Student: A leucine on one helix of the target, the KH-like domain of Lactobacillus helveticus GTPase Der, lies amid the site this nanobody covers. How do edits around it fare?

The target is: QRIQSSVLNDLLLEASKLVPTPMIKGKRLRVYYMTQVSTNPPTFVVFVNDPELMHFSYERFLINQLRQNFDFAGTPIKILPRKRK

The starting nanobody is: EVQLLESGGGEVQPGGSLRLSCAASGFTVSDADMSWYRQAPGKQREWVSTILTPGDTYYAESVKGRFTISRDNAKNTLYLQMSSLRAEDTAVYYCAKATPRKMGGNRLRKNKLYWGQGTLVTVKP

Tutor: Every structure and binding outcome here comes from computational prediction, not measurement. Numbering runs sequentially along each chain, without an antibody scheme. Each step edits the baseline, the best nanobody so far.

Student: R101, in binder loop CDR3, hydrogen-bonds to target Q65 and rests against N69. Should I worry that R101Y wrecks binding?

Tutor: No, it is predicted to enhance it, and joins the baseline. The pose shifts, the tyrosine finds no stable partner, and binder N111 loses a hydrogen bond to the target's E14 backbone. These contacts don't explain the gain.

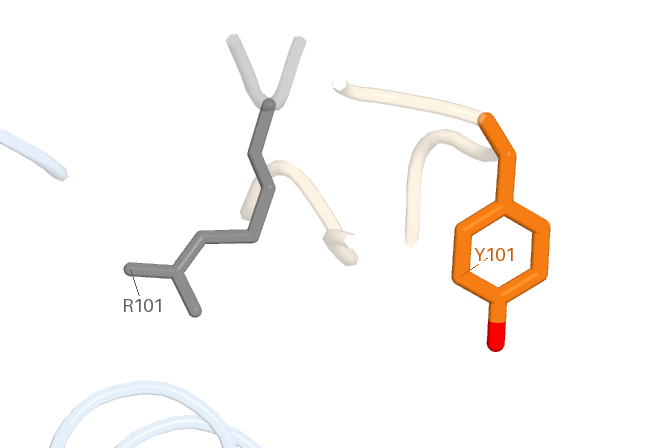
R101Y, with the old binder laid onto the new pose: old side chain gray, new orange, and target residues (none close enough here) blue. Only one of the repeated predictions is pictured each time, with dashes for its possible hydrogen bonds; only those that persist from model to model count as bonds in the text.

Student: Binder K110 forms a salt bridge with target D10 and leans on E14. Does K110R strengthen or weaken binding?

Tutor: It is predicted to weaken it, so lysine stays. Arginine only grazes target E14, and binder L108 leaves target N69, although binder N111 regains its lost bond. The missing salt bridge may contribute: equal charge need not mean equal geometry.

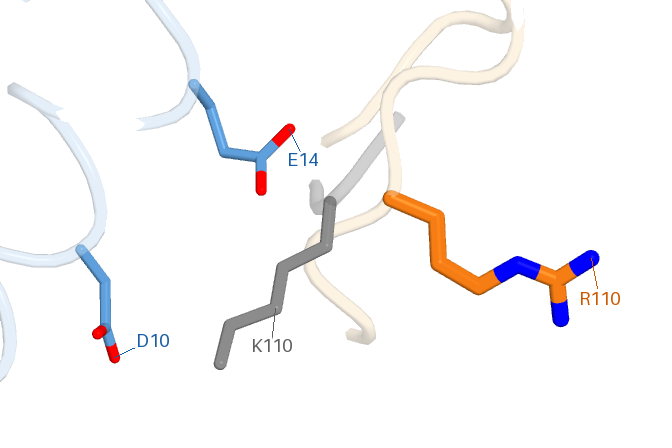
K110R beside target D10 and E14.

Student: In CDR2, L52 lies against target F61. Is L52H a gain or a loss?

Tutor: A large predicted loss. Histidine instead meets target N64 and hydrogen-bonds to Q65 and Q68. Those polar contacts probably cannot repay the loss of a hydrophobic partner for the aromatic ring.

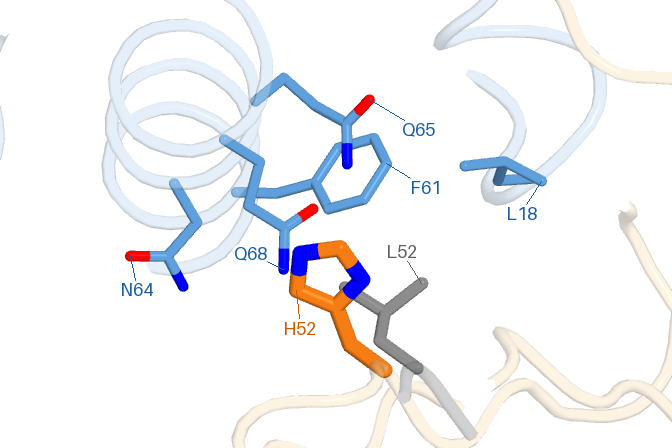
L52H among target L18, F61, N64, Q65 and Q68.

Student: The backbone of binder N111 hydrogen-bonds to target E14 and K17. How does binding shift, if at all, with N111S?

Tutor: Upward, in the prediction, and the edit is kept. Serine retains those bonds and adds one from its side chain to target E14. Binder Y101 now reaches target L11 and E14, and binder L52 meets target L18, the central leucine. Binder K110 loses its salt bridge, and L108 its contact with target N69. The smaller residue may let the loop settle better.

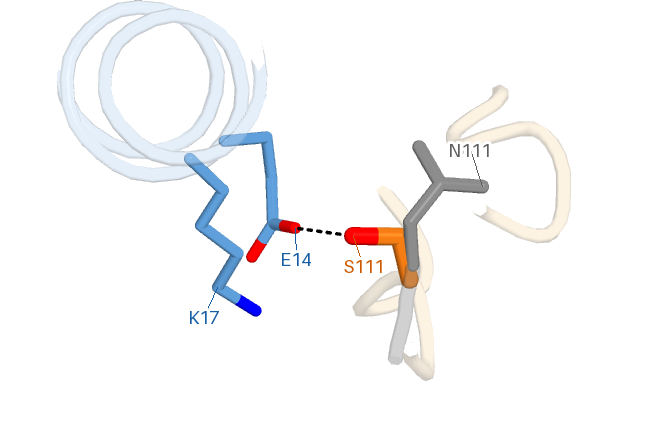
N111S beside target E14 and K17.

Student: P54 in CDR2 contacts target Q68, while A98 in CDR3 hardly reaches target L18. Is P54N/A98W stronger or weaker than the baseline?

Tutor: Much stronger, as modelled, and both edits carry forward. Tryptophan lies against target K17 and L18, while asparagine just brushes target N64. Binder Y37, W47 and D56 lose contacts with target K17, V19 and N64, respectively. A broad ring covering nonpolar surface could outweigh that, but neither edit is tested alone.

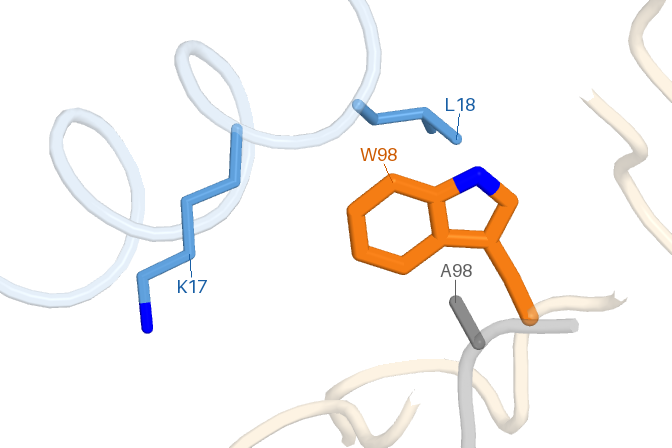
A98W beside target K17 and L18.

Student: L108 in CDR3 touches target D10 and L11. Does L108I count as a gain of binding?

Tutor: No, it is predicted to be neutral, so leucine stays. Isoleucine keeps only target D10, suggesting that this position's contact with L11 is dispensable.

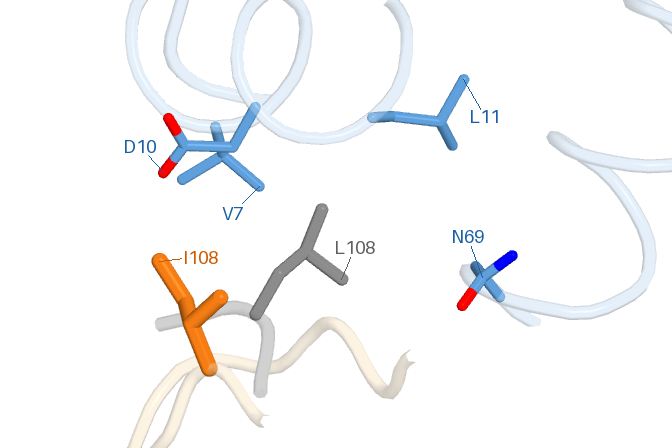
L108I among target V7, D10, L11 and N69.

Student: Binder K102 only skims target N69. Might K102R damage binding?

Tutor: No, predicted binding is unchanged, and so is the baseline. Arginine skims the same residue, so both cations probably sit too far out to matter.

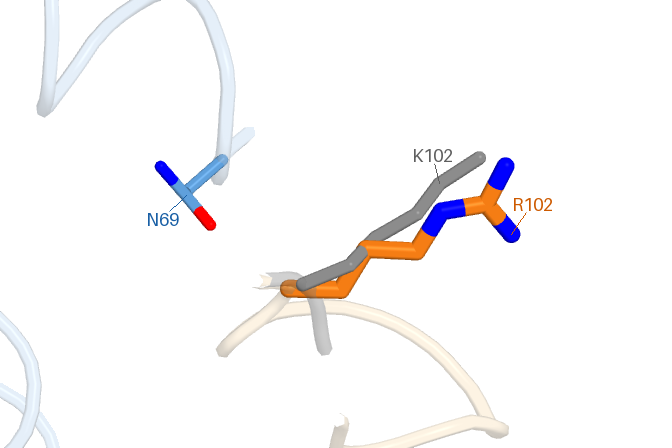
K102R beside target N69.

Student: Binder Y101 now contacts target L11, E14 and N69 and hydrogen-bonds to Q65. Does Y101F strengthen or weaken binding?

Tutor: It is predicted to weaken it. Phenylalanine preserves the ring's contacts but lacks the hydroxyl that bonds to target Q65, so that bond appears useful in this pose.

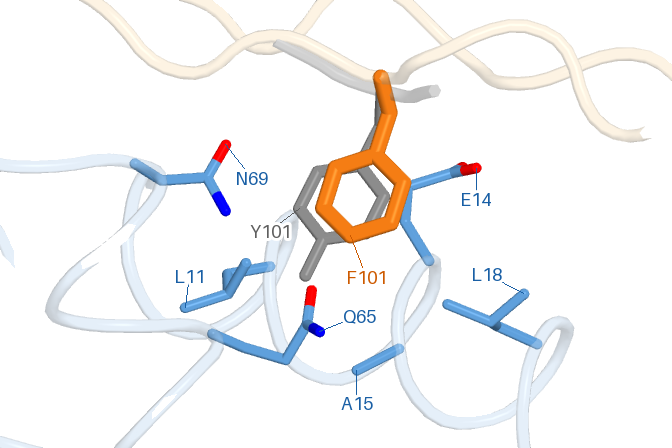
Y101F among target L11, E14, A15, L18, Q65 and N69.

Student: T50 in CDR2 nestles against target L18 and V19 and hydrogen-bonds to the L18 backbone. Is T50Y a gain or a loss?

Tutor: A heavy computed loss. No reliable pose emerges, so new contacts can't be read. Tyrosine is probably too bulky for a spot where threonine's short side chain already reaches the target backbone.

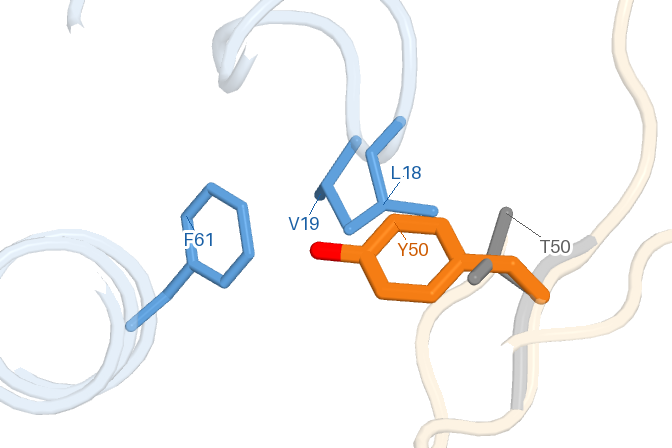
T50Y laid onto the earlier design's pose, with target L18, V19 and F61.

Student: Back to binder Y101, with its ring on target L11, E14 and N69 and its hydroxyl on Q65. Does Y101N shift binding?

Tutor: Predicted binding shifts downward. Asparagine touches target E14 and hydrogen-bonds to N69, but gives up L11 and Q65. A short amide seemingly cannot replace a ring with a polar tip.

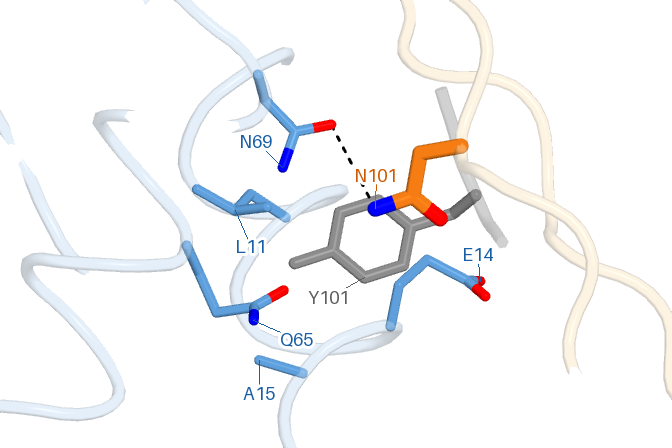
Y101N among target L11, E14, A15, Q65 and N69.

Student: Binder N54 brushes target N64, and binder S111 bonds to target E14 through backbone and side chain. Is N54Q/S111N a stronger or weaker binder?

Tutor: Far weaker, by prediction. Yet glutamine hydrogen-bonds to target Q68, asparagine keeps the E14 bonds while pressing against that residue, and binder W47 and D56 regain their lost contacts. The contacts don't explain the drop, though it agrees with the earlier preference for serine at 111.

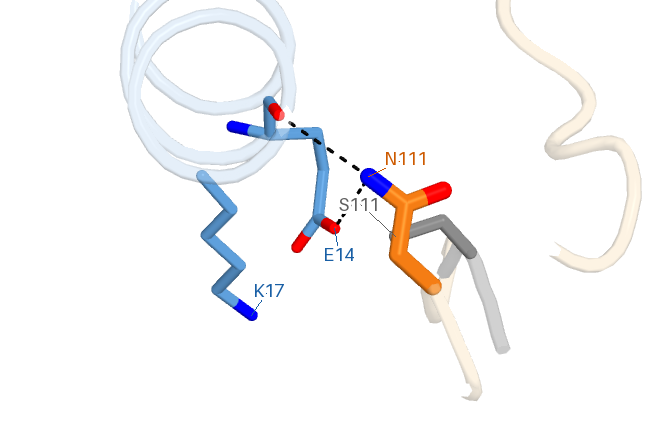
S111N beside target E14 and K17.

Student: S35 in CDR1 makes only glancing contact with target L18. Should S35A be considered a gain?

Tutor: No, it loses predicted binding. Alanine has no lasting contact, and binder T50 no longer nestles against target L18. The serine hydroxyl may help position its neighbours.

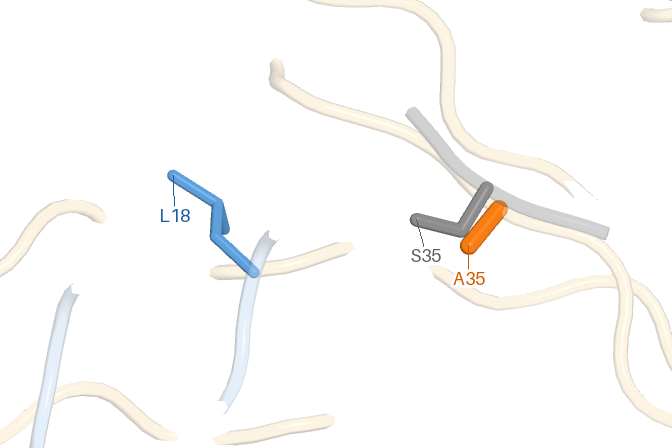
S35A beside target L18.

Student: Y58 in CDR2 covers target V19 and F61, and binder S111 holds target E14. Should I worry about Y58H/S111G?

Tutor: No, modelled binding stays about level, and the baseline stands. Histidine keeps target V19 and trades F61 for S57, glycine keeps only the backbone bond to target E14, and binder Y101 gains target A15. Smallness may matter more than the hydroxyl at 111, though the edits could offset each other.

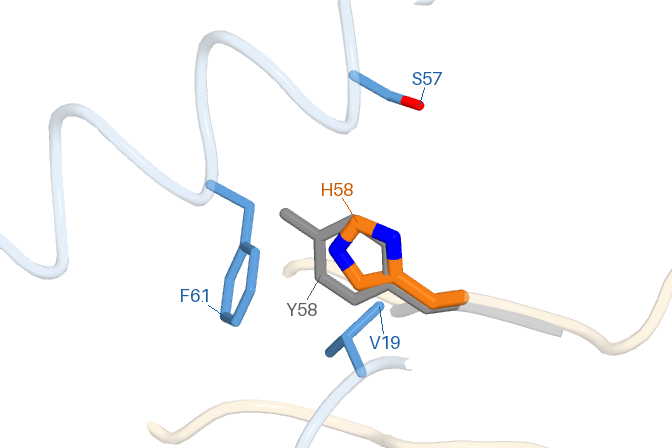
Y58H among target V19, S57 and F61.

Student: M103 in CDR3 rests on target F70. Does M103T strengthen or weaken binding?

Tutor: Neither, in the prediction, so it isn't kept. Threonine meets target D10 and L11 and bonds to N69 through backbone and side chain, while binder T50 eases off target L18. The gains and losses may cancel.

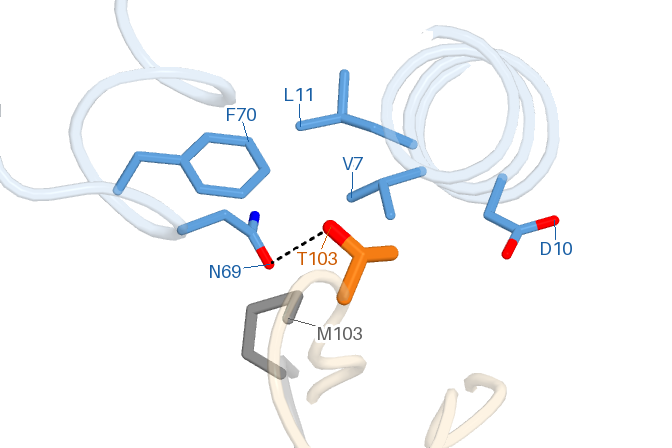
M103T among target V7, D10, L11, N69 and F70.

Student: Returning to binder S35, at the edge of target L18, is S35I a gain or a loss?

Tutor: A large predicted loss. Isoleucine does press on target L18, but binder K110 leaves target E14. The branched side chain may crowd the interface, and like alanine it lacks the hydroxyl.

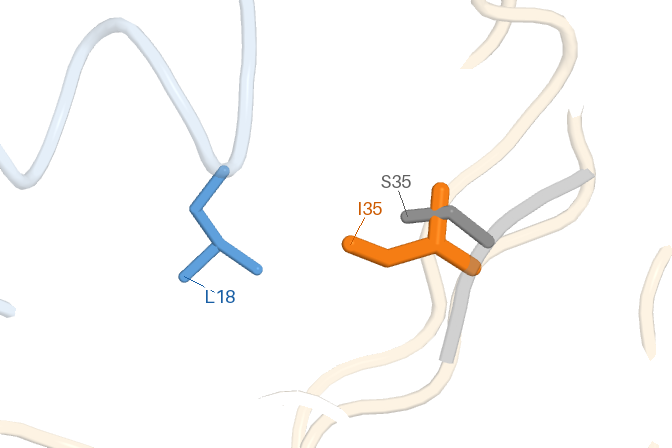
S35I beside target L18.

Student: N106 in CDR3 grazes target V7, much as binder S35 grazes target L18. How does binding shift with S35I/N106Y?

Tutor: Sharply downward, as computed. Isoleucine meets target L18, tyrosine meets F70, and the pose moves. Binder W98 gains target E14 and binder L108 gains target N69, but binder Y101 loses target L11, E14 and Q65. S35I alone costs heavily, so N106Y offers no evident rescue.

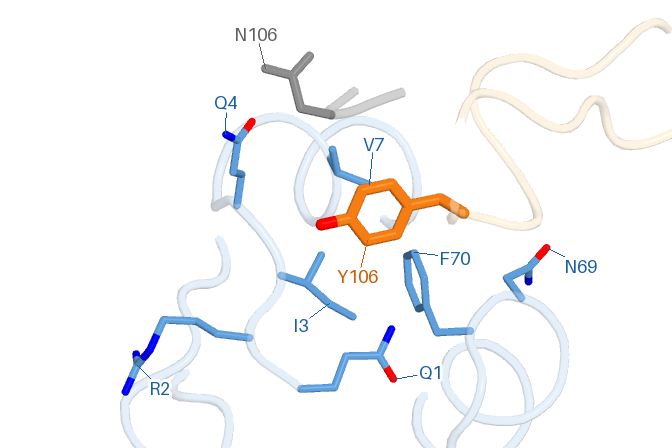
N106Y, with the old binder laid onto the new pose, near target residues including V7, N69 and F70.

Student: D33 in CDR1 sits against target L18, and binder S111 bonds to target E14. Is D33L/S111N stronger or weaker than the baseline?

Tutor: Much weaker, the prediction says. Leucine still touches target L18, and asparagine adds a bond to the target's E14 backbone. Binder W47 gains target V19, while binder L52 loses target L18. Asparagine at 111 is again suspect, but D33L's share is unknown.

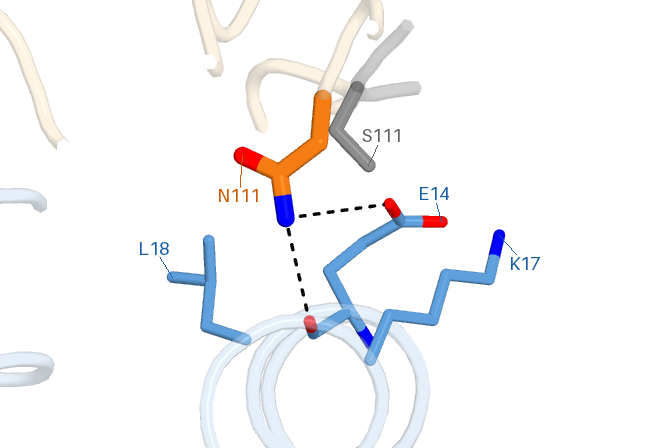
S111N among target E14, K17 and L18.

Student: Binder K110 now just leans on target E14. Is K110A a gain-of-binding variant?

Tutor: No, predicted binding is neutral, and lysine stays. Alanine scarcely reaches target E14. With the salt bridge already absent from this baseline, there is probably little left to lose.

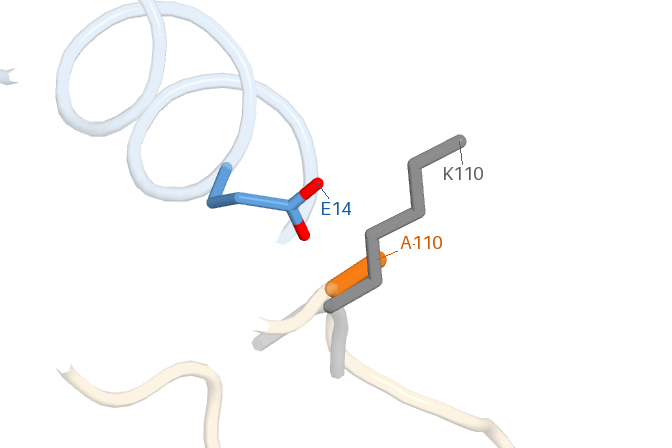
K110A beside target E14.

Student: Given that binder M103 rests on target F70, could M103S wreck binding?

Tutor: No, it is expected to leave binding alone, and isn't adopted. Serine merely brushes target N69, and binder K110 slips off target E14. As with threonine, losing the F70 contact seems cheap.

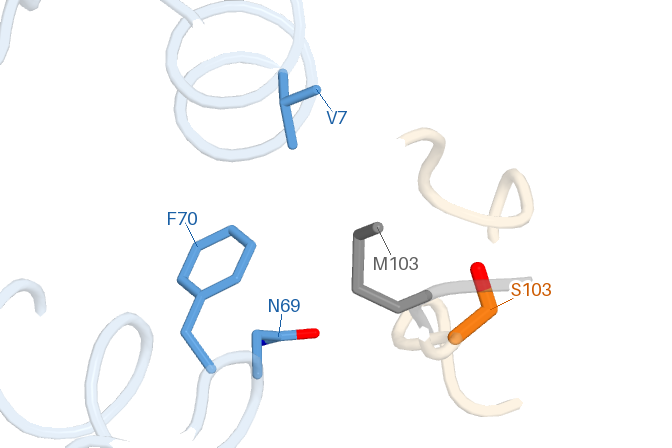
M103S among target V7, N69 and F70.

Student: Which design comes out best overall?

Tutor: The one carrying P54N/A98W/R101Y/N111S, predicted to bind far better than the start, with a confidently modelled interface.

Its sequence is: EVQLLESGGGEVQPGGSLRLSCAASGFTVSDADMSWYRQAPGKQREWVSTILTNGDTYYAESVKGRFTISRDNAKNTLYLQMSSLRAEDTAVYYCAKWTPYKMGGNRLRKSKLYWGQGTLVTVKP

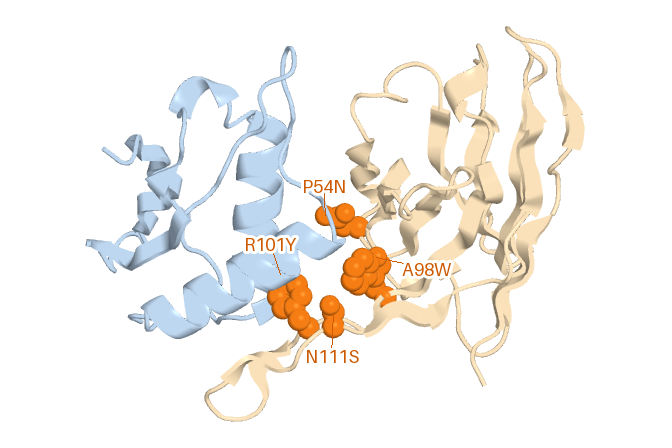
The final complex, target pale blue and binder pale orange, with side chains that differ from the start as orange spheres.

Student: So what does this target want from a binder?

Tutor: The predictions favor close cover of target L18, V19 and F61. On the binder, that means hydrophobic leucine at 52, compact threonine at 50 bonding to the target backbone, and serine at 35. They also favor tryptophan at 98 over target K17 and L18, judged only together with asparagine at 54. Tyrosine suits 101, with its ring on target L11 and hydroxyl on Q65, and a small residue suits 111, beside target E14.

Binder positions 102, 103 and 108 tolerate the edits tried, and 110 accepts alanine. The predictions disfavor bulk at 35 or 50, histidine at 52 and asparagine at 111. Extra hydrogen bonds alone are a poor guide, since several variants gain them while predicted binding falls sharply.